The target is adenine phosphoribosyltransferase from Gammaproteobacteria: MPLSELEQHIRCIPDFPKPGILFRDMTPLLHDRFRDTIDAVIALFSVEEWQGIDAIVGVESRGFILAGGLSYALDKGLLVVRKPGKLPPPHHTVSYALEYGQDSLQMSSNFTPQRVLIADDVLATGGTLRATCELCERCGHTVVGTATLINLAGLNDFMWNGLRNRALFTYGD

The starting antibody Fv is: VH: QVQLVQSGAEVKKPGASVKVSCKASGYKFTHYLMHWVRQAPGQGLEWMGYILVLDGTTKYNEKFKGKATMTSDTSASTAYMELSSLRSDDTAVYYCARFRQEPGSNKTYWGQGTTVTVSS VL: DIVMTQSPSTLSASVGDRVTITCKASQSIGDDLAWYQQKPGKAPKLLISDATSLASGVPSRFSGSGSGTEFTLTISSLQPDDFATYFCQQDYYFPFTFGQGTKLEIK

Backbone model:
Amino acid sequence: MPLSELEQHIRCIPDFPKPGILFRDMTPLLHDRFRDTIDAVIALFSVEEWQGIDAIVGVESRGFILAGGLSYALDKGLLVVRKPGKLPPPHHTVSYALEYGQDSLQMSSNFTPQRVLIADDVLATGGTLRATCELCERCGHTVVGTATLINLAGLNDFMWNGLRNRALFTYGD
Amino acid sequence: QVQLVQSGAEVKKPGASVKVSCKASGYKFTHYLMHWVRQAPGQGLEWMGYILVLDGTTKYNEKFKGKATMTSDTSASTAYMELSSLRSDDTAVYYCARFRQEPGSNKTYWGQGTTVTVSS
Amino acid sequence: DIVMTQSPSTLSASVGDRVTITCKASQSIGDDLAWYQQKPGKAPKLLISDATSLASGVPSRFSGSGSGTEFTLTISSLQPDDFATYFCQQDYYFPFTFGQGTKLEIK
Repeated sequence: MPLSELEQHIRCIPDFPKPGILFRDMTPLLHDRFRDTIDAVIALFSVEEWQGIDAIVGVESRGFILAGGLSYALDKGLLVVRKPGKLPPPHHTVSYALEYGQDSLQMSSNFTPQRVLIADDVLATGGTLRATCELCERCGHTVVGTATLINLAGLNDFMWNGLRNRALFTYGD
Repeated sequence: QVQLVQSGAEVKKPGASVKVSCKASGYKFTHYLMHWVRQAPGQGLEWMGYILVLDGTTKYNEKFKGKATMTSDTSASTAYMELSSLRSDDTAVYYCARFRQEPGSNKTYWGQGTTVTVSS
Repeated sequence: DIVMTQSPSTLSASVGDRVTITCKASQSIGDDLAWYQQKPGKAPKLLISDATSLASGVPSRFSGSGSGTEFTLTISSLQPDDFATYFCQQDYYFPFTFGQGTKLEIK
């Protein structure tokens, strides 16, 4: 399915959460075109690139949706990154700055080293994605790519070890 | 790169109408709000409203309801603002603008402005 | 409507001076305030968003502060290029509203 056809399923909600902000609601895309969406994300990488990926990493909570779909469709392992207090030990923790305060993410450290692709729904400032990359490497994994449904390109210059994020749709400038 | 290019200056008589255009390039025109702002001679700026190009949803400053009509043409990547029943106090520079639309963004883009002069 | 009131209306200063422009909102707007620079015959240029965040490409001599109802734009060392009119703008509540402007004149 063409990306332009998939994009029609993204709702644009003006003035949410505040005046002048345009919220890009992906729920119709997920409900009506989930398989097509997963297939489109798979098509962002070559067959050779997928052969170099052992597991998909999903970030709590909305990143689990994309990561789960990819993991199932590609028959690859699924690793989860969660907020503190959600994973039993052993785990590693990475903290990162937010506009207000800090946030933290955790990942189980009891898996052998794997080559991983990180999946999330939106790349905004890149803080979460960068923290997730750091966390994977602390757990011994090699991050070989990142993928999202949306990249808000005006908010980030994200790169990890020379690798750019791949996204179905890019907004902002 | 994002650009907003507006139509040229207009001179009109009271009672006429005018349609100002704003051609957008360098971004996905249909997936953004387009705002309109006016500036009367020697005056500050007044927000007039916006159009969401994707579905034609508009929001108007109450001051300009019934005076201004905002539309768009997606095939031409062009937004329009029409002023009806012109009076001399509608004389101003009219800007189209793409204000920030994501939290934390500082990306704004303005057209060069269109001078509308209403005189008898 | 939220009324934005700037002071002073006109400010004369010399190159190298530190200048301060204030903006008062008629009600709390949190940090939802932008500062714009406008030169004659040109569209406004964004300097500061969210009260304190410097826009891309804007010199570091510009800074913003404040929250709630009182906000300040500061130019730490005035340059000849800074001769312009400055506006604050709130985007907290519709309609968006602008201050009446502060004209900065070089002595």

The site includes the target's stretch from Cys12 to Arg24, helical Glu7, a patch around Leu152, and the chain's end at Tyr171 to Asp173. Binder residues are marked VH or VL, and unmarked residues are the target's. Numbering is sequential along each chain.

All structures and outcomes are computed, and none is confirmed by experiment. Each candidate is built on and compared with the incumbent, the best design so far.

## Candidate 1

Which way does predicted binding move with VH E102T and VL D32Q?

Result: Neither way, and the incumbent stays. VH Thr102 trades a salt bridge with Arg24 and contact with Leu152 for contact with Leu155. VL Gln32 replaces a salt bridge to Lys18 with a hydrogen bond. Neither charge pair appears essential.

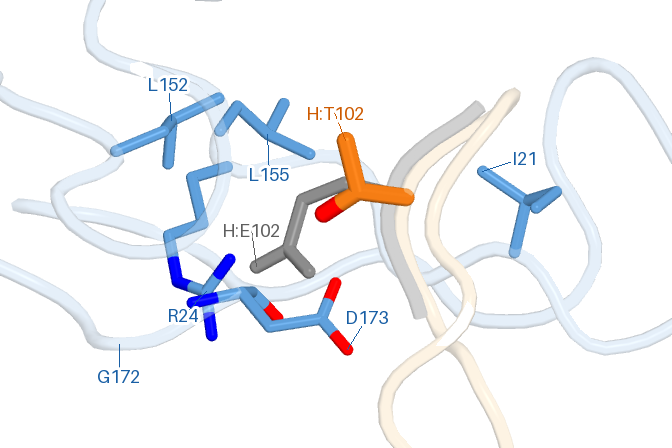
VH E102T near Arg24, Leu152 and Leu155, with the old side chain gray, the new one orange and target residues blue. In every panel, a dashed line is a polar contact in that particular model; a bond that most other predictions lack is treated as absent in the text.

## Candidate 2

Are VH K28D and VL F94Y tolerated without loss of predicted affinity?

Result: Yes, it is about unchanged, and neither is kept. VH Asp28 puts a like charge beside Glu7, where lysine forms a salt bridge. VL Tyr94 adds hydrogen bonds to Asp15 and the Gly20 backbone, which may compensate.

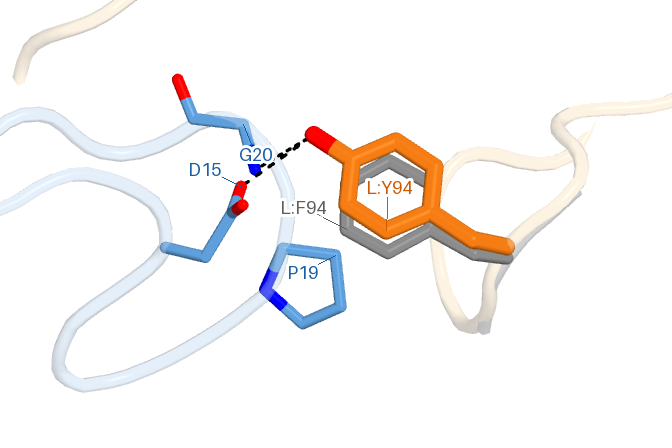
VL F94Y beside Asp15, Pro19 and Gly20.

## Candidate 3

Do VH L33H and VH Q101Y strengthen the modelled hold on the target?

Result: No, predicted binding weakens, and both are dropped. VH His33 gains contacts with Pro14 and Asp15. VH Tyr101 reaches Gly154 and Asp173 but gives up glutamine's backbone pairing with Leu22, a possible anchor for the loop.

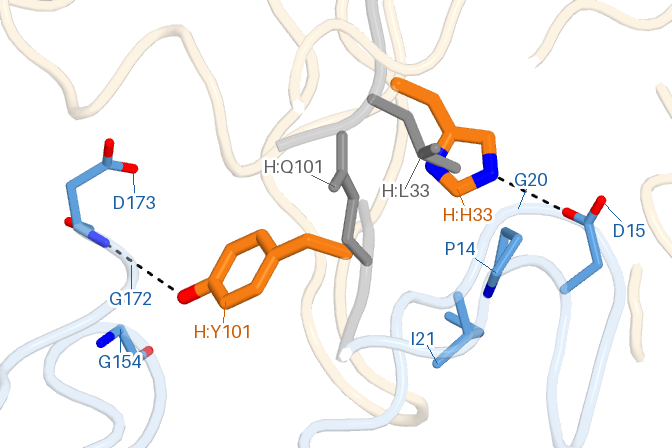
VH Q101Y and VH L33H among Pro14, Asp15, Gly154 and Asp173.

## Candidate 4

With VH K28H and VL F94R, is the binder predicted to be stronger or weaker?

Result: Neither, so the incumbent stands. VH His28 leaves Glu7 and hydrogen bonds to Asp173. VL Arg94 forms a salt bridge with Asp15 but loses Pro19. The exchanges may balance.

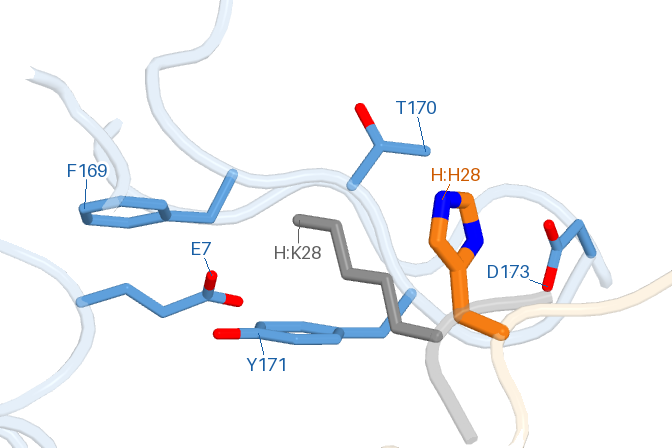
VH K28H with Glu7, Tyr171 and Asp173.

## Candidate 5

Are VL D31G and VL Y92F likely to hurt the interaction?

Result: No, predicted binding stays level, and neither is adopted. VL Gly31 removes a negative charge near Glu99, without evident benefit. VL Phe92, like the tyrosine, only grazes Pro19.

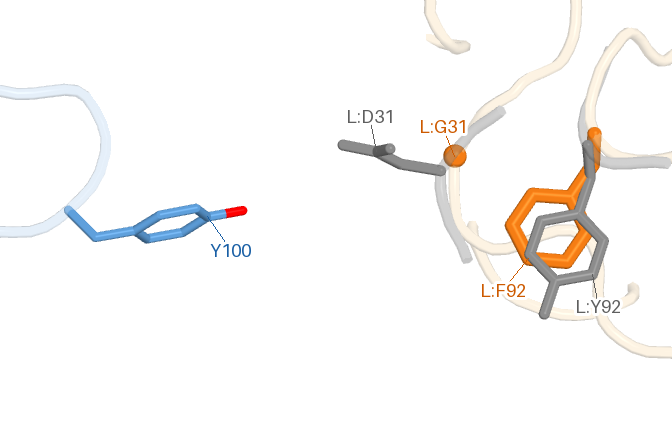
VL D31G and VL Y92F with the target's Tyr100.

## Candidate 6

Are VH Y32K and VH Y50A predicted to strengthen or weaken binding?

Result: To weaken it greatly, so the incumbent remains. VH Tyr32 hydrogen bonds to the Gly172 backbone, while VH Tyr50 lies against Pro14 and bonds to Asp15. Losing both rings plausibly removes support at two parts of the site, but the modelled complex is too uncertain to reveal new contacts.

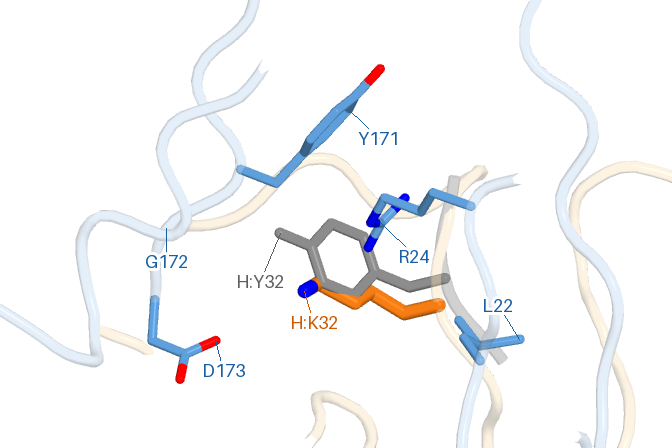
VH Y32K near Leu22, Tyr171 and Gly172.

## Candidate 7

In which direction do VH L33Q and VH R98H move predicted binding?

Result: Downward, and both are discarded. VH Gln33 exchanges Gly20 for Asp15 and Leu22. VH His98 loses arginine's salt bridge with Asp173, and VH Lys28 parts from Glu7 and Tyr171. Candidate 4 loses both salt bridges harmlessly, so they alone do not explain the decline.

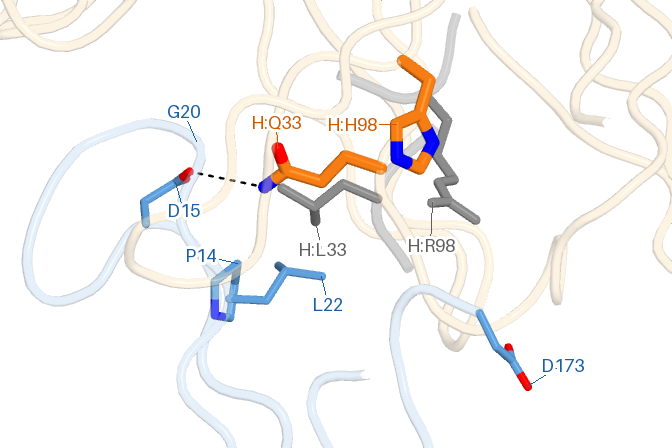
VH L33Q and VH R98H with Asp15, Leu22 and Asp173.

## Candidate 8

Does predicted affinity survive VH G26D and VH G104A?

Result: Yes, about unchanged, and the incumbent stays. VH Asp26 loses a glancing contact with Asp173, and VH Ala104 merely brushes Thr125 and Leu155. Both positions seem peripheral.

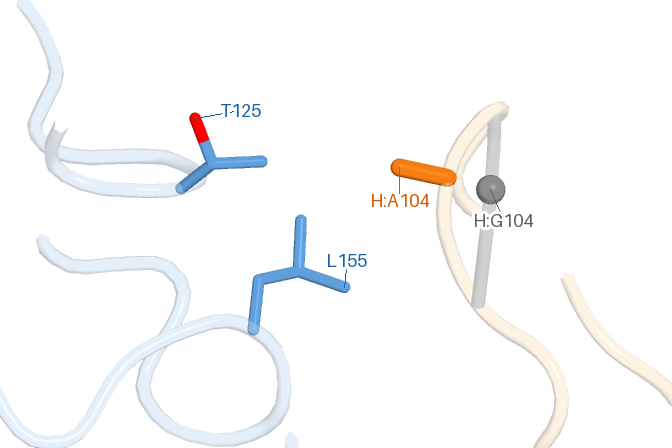
VH G104A beside Thr125 and Leu155.

## Candidate 9

Do VH P103I and VL Y92G tighten the binder's modelled grip?

Result: Yes, predicted binding strengthens, and both are carried forward. VH Ile103 keeps proline's contact with Ile21 and adds Pro17, so a branched hydrophobic side chain seems to suit this nonpolar pair. VL Gly92 still only skims Pro19. The contacts point to the isoleucine, although neither change is tested alone.

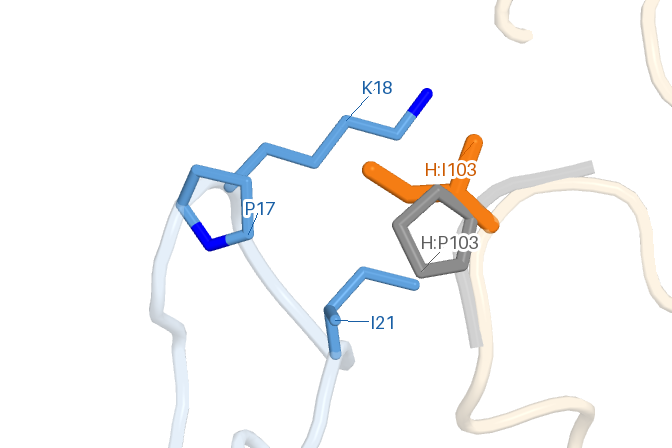
VH P103I with Pro17, Lys18 and Ile21.

## Candidate 10

Do VH Y109D and VL F96N make a stronger or a weaker predicted binder?

Result: An equivalent one, which is not kept. VH Asp109 loses a marginal contact with Asp173, and VL Asn96 loses the ring's packing against Pro19. Neither aromatic side chain looks indispensable.

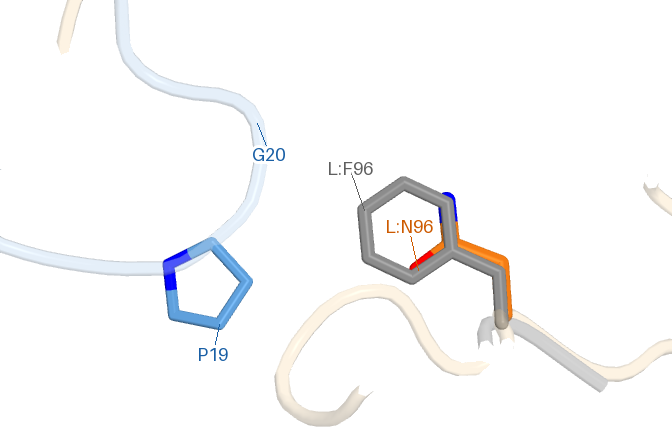
VL F96N near Pro19 and Gly20.

## Candidate 11

Would VH Y50R and VH E102K be expected to harm binding?

Result: No, it is predicted to stay similar, and the incumbent holds. VH Arg50 keeps Pro14 and turns the hydrogen bond with Asp15 into a salt bridge. VH Lys102 leaves Arg24 and Leu152 for Pro19, Gly20 and Ile21, near the like charge of Lys18. The binder also shifts on the target, obscuring each change's effect.

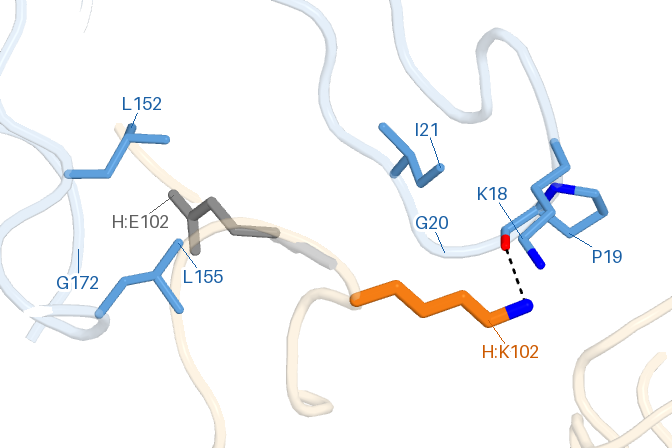
VH E102K with Lys18, Pro19, Ile21 and Leu152.

## Candidate 12

Is binding predicted to strengthen or weaken with VH R100S and VL D31N?

Result: To strengthen, making this the incumbent. VH Ser100 removes a positive charge near Lys18. VL Asn31 removes a negative one near Glu99, though a hydrogen bond to the target's Tyr100 goes too. Reduced repulsion is a likely reason. Candidate 5 removes the same VL charge without gain, which hints at the serine without isolating it.

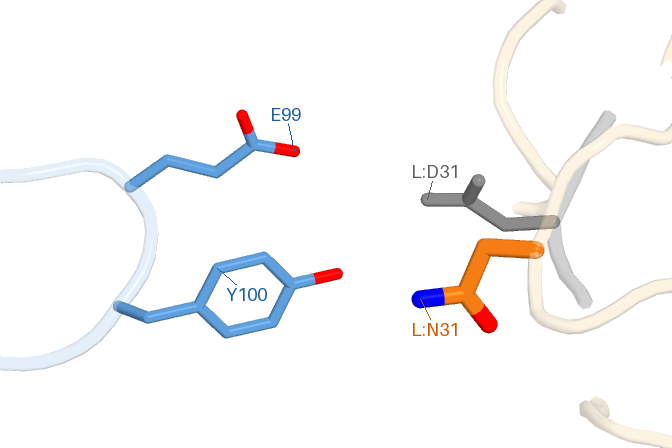
VL D31N beside the target's Glu99 and Tyr100.

## Candidate 13

Where does predicted binding go with VH L52F and VH L54W?

Result: Sharply downward, so the leucines stay. VH Phe52 retains Pro14 and Leu22 and adds Cys12, while VH Trp54 moves from Cys12 to Gln8. Large rings may fit this strand surface poorly, but the contacts do not explain the size of the loss.

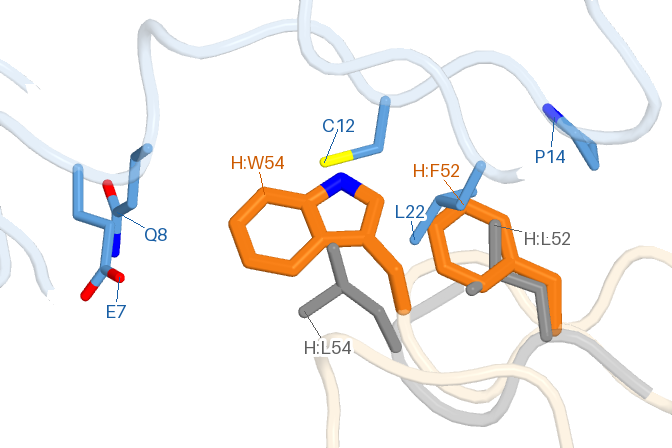
VH L52F and VH L54W among Gln8, Cys12, Pro14 and Leu22.

## Candidate 14

Can the binder take VH Y32F and VH R98D without losing predicted affinity?

Result: No, the predicted loss is large, and both are rejected. VH Phe32 lacks the hydroxyl and loses the hydrogen bond to the Gly172 backbone. VH Asp98 replaces the salt bridge partner of Asp173 with another acid. Either could loosen the hold on the target's chain end.

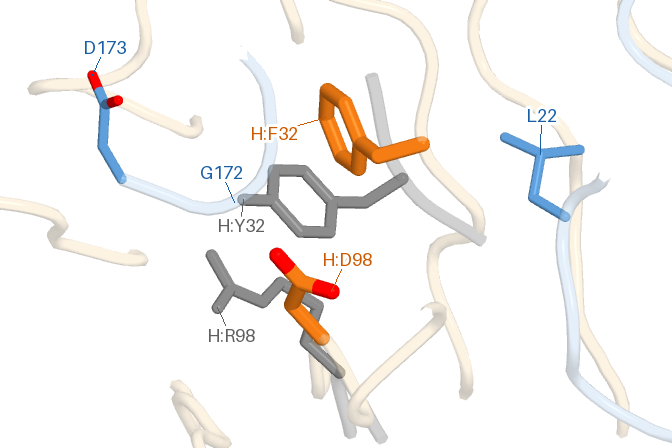
VH Y32F and VH R98D with Leu22, Gly172 and Asp173.

## Candidate 15

Do VH H31R and VL F94L strengthen computed binding?

Result: Yes, and both join the incumbent. Like histidine, VH Arg31 contacts Tyr171 and bonds through its backbone to Arg24. It adds a salt bridge with Glu7 and hydrogen bonds to the Glu7 and Ile10 backbones, which may outweigh its nearness to positive Arg24. VL Leu94 keeps Pro19 and releases Asp15. Their contributions cannot be separated.

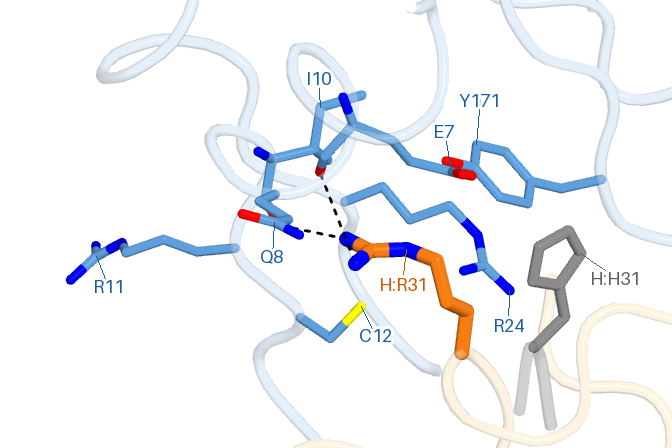
VH H31R among Glu7, Ile10, Arg24 and Tyr171.

## Candidate 16

Is the candidate with VH S100Q and VH Q101Y a stronger or weaker predicted binder?

Result: A much weaker one, and the incumbent stays. VH Gln100 makes no lasting contact, where serine grazes Gly20. VH Tyr101 rests against Gly20 and again loses the backbone pairing with Leu22. VH Glu102 and VH Ile103 change partners, suggesting an unfavorable rearrangement of the loop.

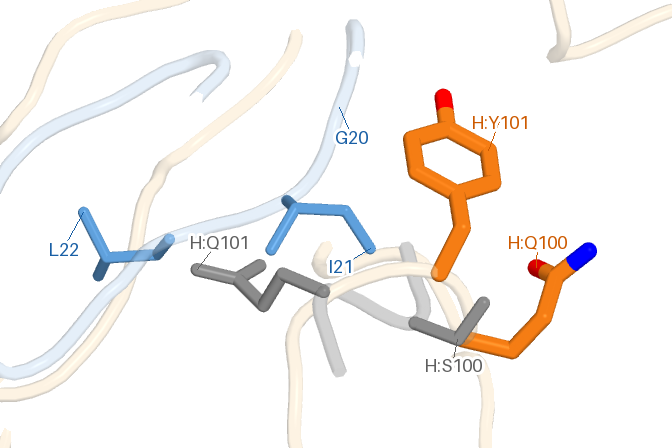
VH Q101Y and VH S100Q near Gly20, Ile21 and Leu22.

## What does this target want?

Candidate 15 is the best overall, with far better predicted binding than the start and a confidently modelled interface. It carries VH H31R, R100S and P103I, and VL D31N, Y92G and F94L.

Its sequence is: VH: QVQLVQSGAEVKKPGASVKVSCKASGYKFTRYLMHWVRQAPGQGLEWMGYILVLDGTTKYNEKFKGKATMTSDTSASTAYMELSSLRSDDTAVYYCARFSQEIGSNKTYWGQGTTVTVSS VL: DIVMTQSPSTLSASVGDRVTITCKASQSIGNDLAWYQQKPGKAPKLLISDATSLASGVPSRFSGSGSGTEFTLTISSLQPDDFATYFCQQDGYLPFTFGQGTKLEIK

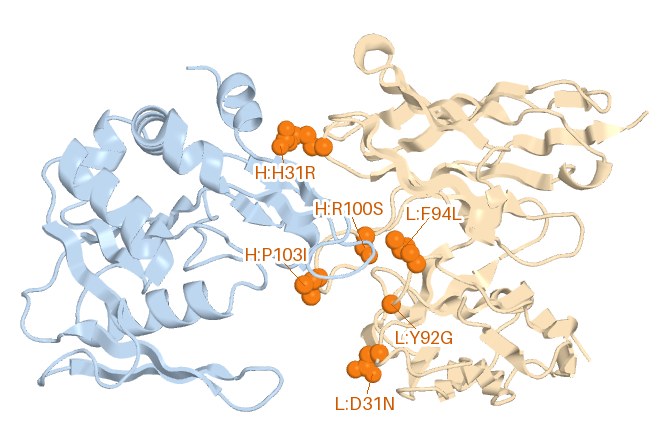
The final complex, with the target pale blue, the binder pale orange and side chains that differ from the start as orange spheres.

The predictions favor an interface carried mainly by VH. Its polar side has VH Arg31 facing Glu7, VH Tyr32 and VH Arg98 holding the chain end, and VH Gln101 pairing with the Leu22 backbone. Its nonpolar side has VH Leu52 and VH Leu54 around Cys12, and VH Ile103 against Pro17 and Ile21. VH position 50 accepts tyrosine or arginine, both able to reach Pro14 and bond to Asp15. Small neutral residues appear to suit VH position 100 and VL position 31, while VH positions 28 and 102 and VL position 94 look permissive.

Since the changes come in pairs, individual preferences remain inferences. The predictions argue against bulky aromatics at VH positions 52 and 54 together, tyrosine at VH position 101, polar replacements for VH Leu33, and giving up VH Tyr32 or VH Arg98.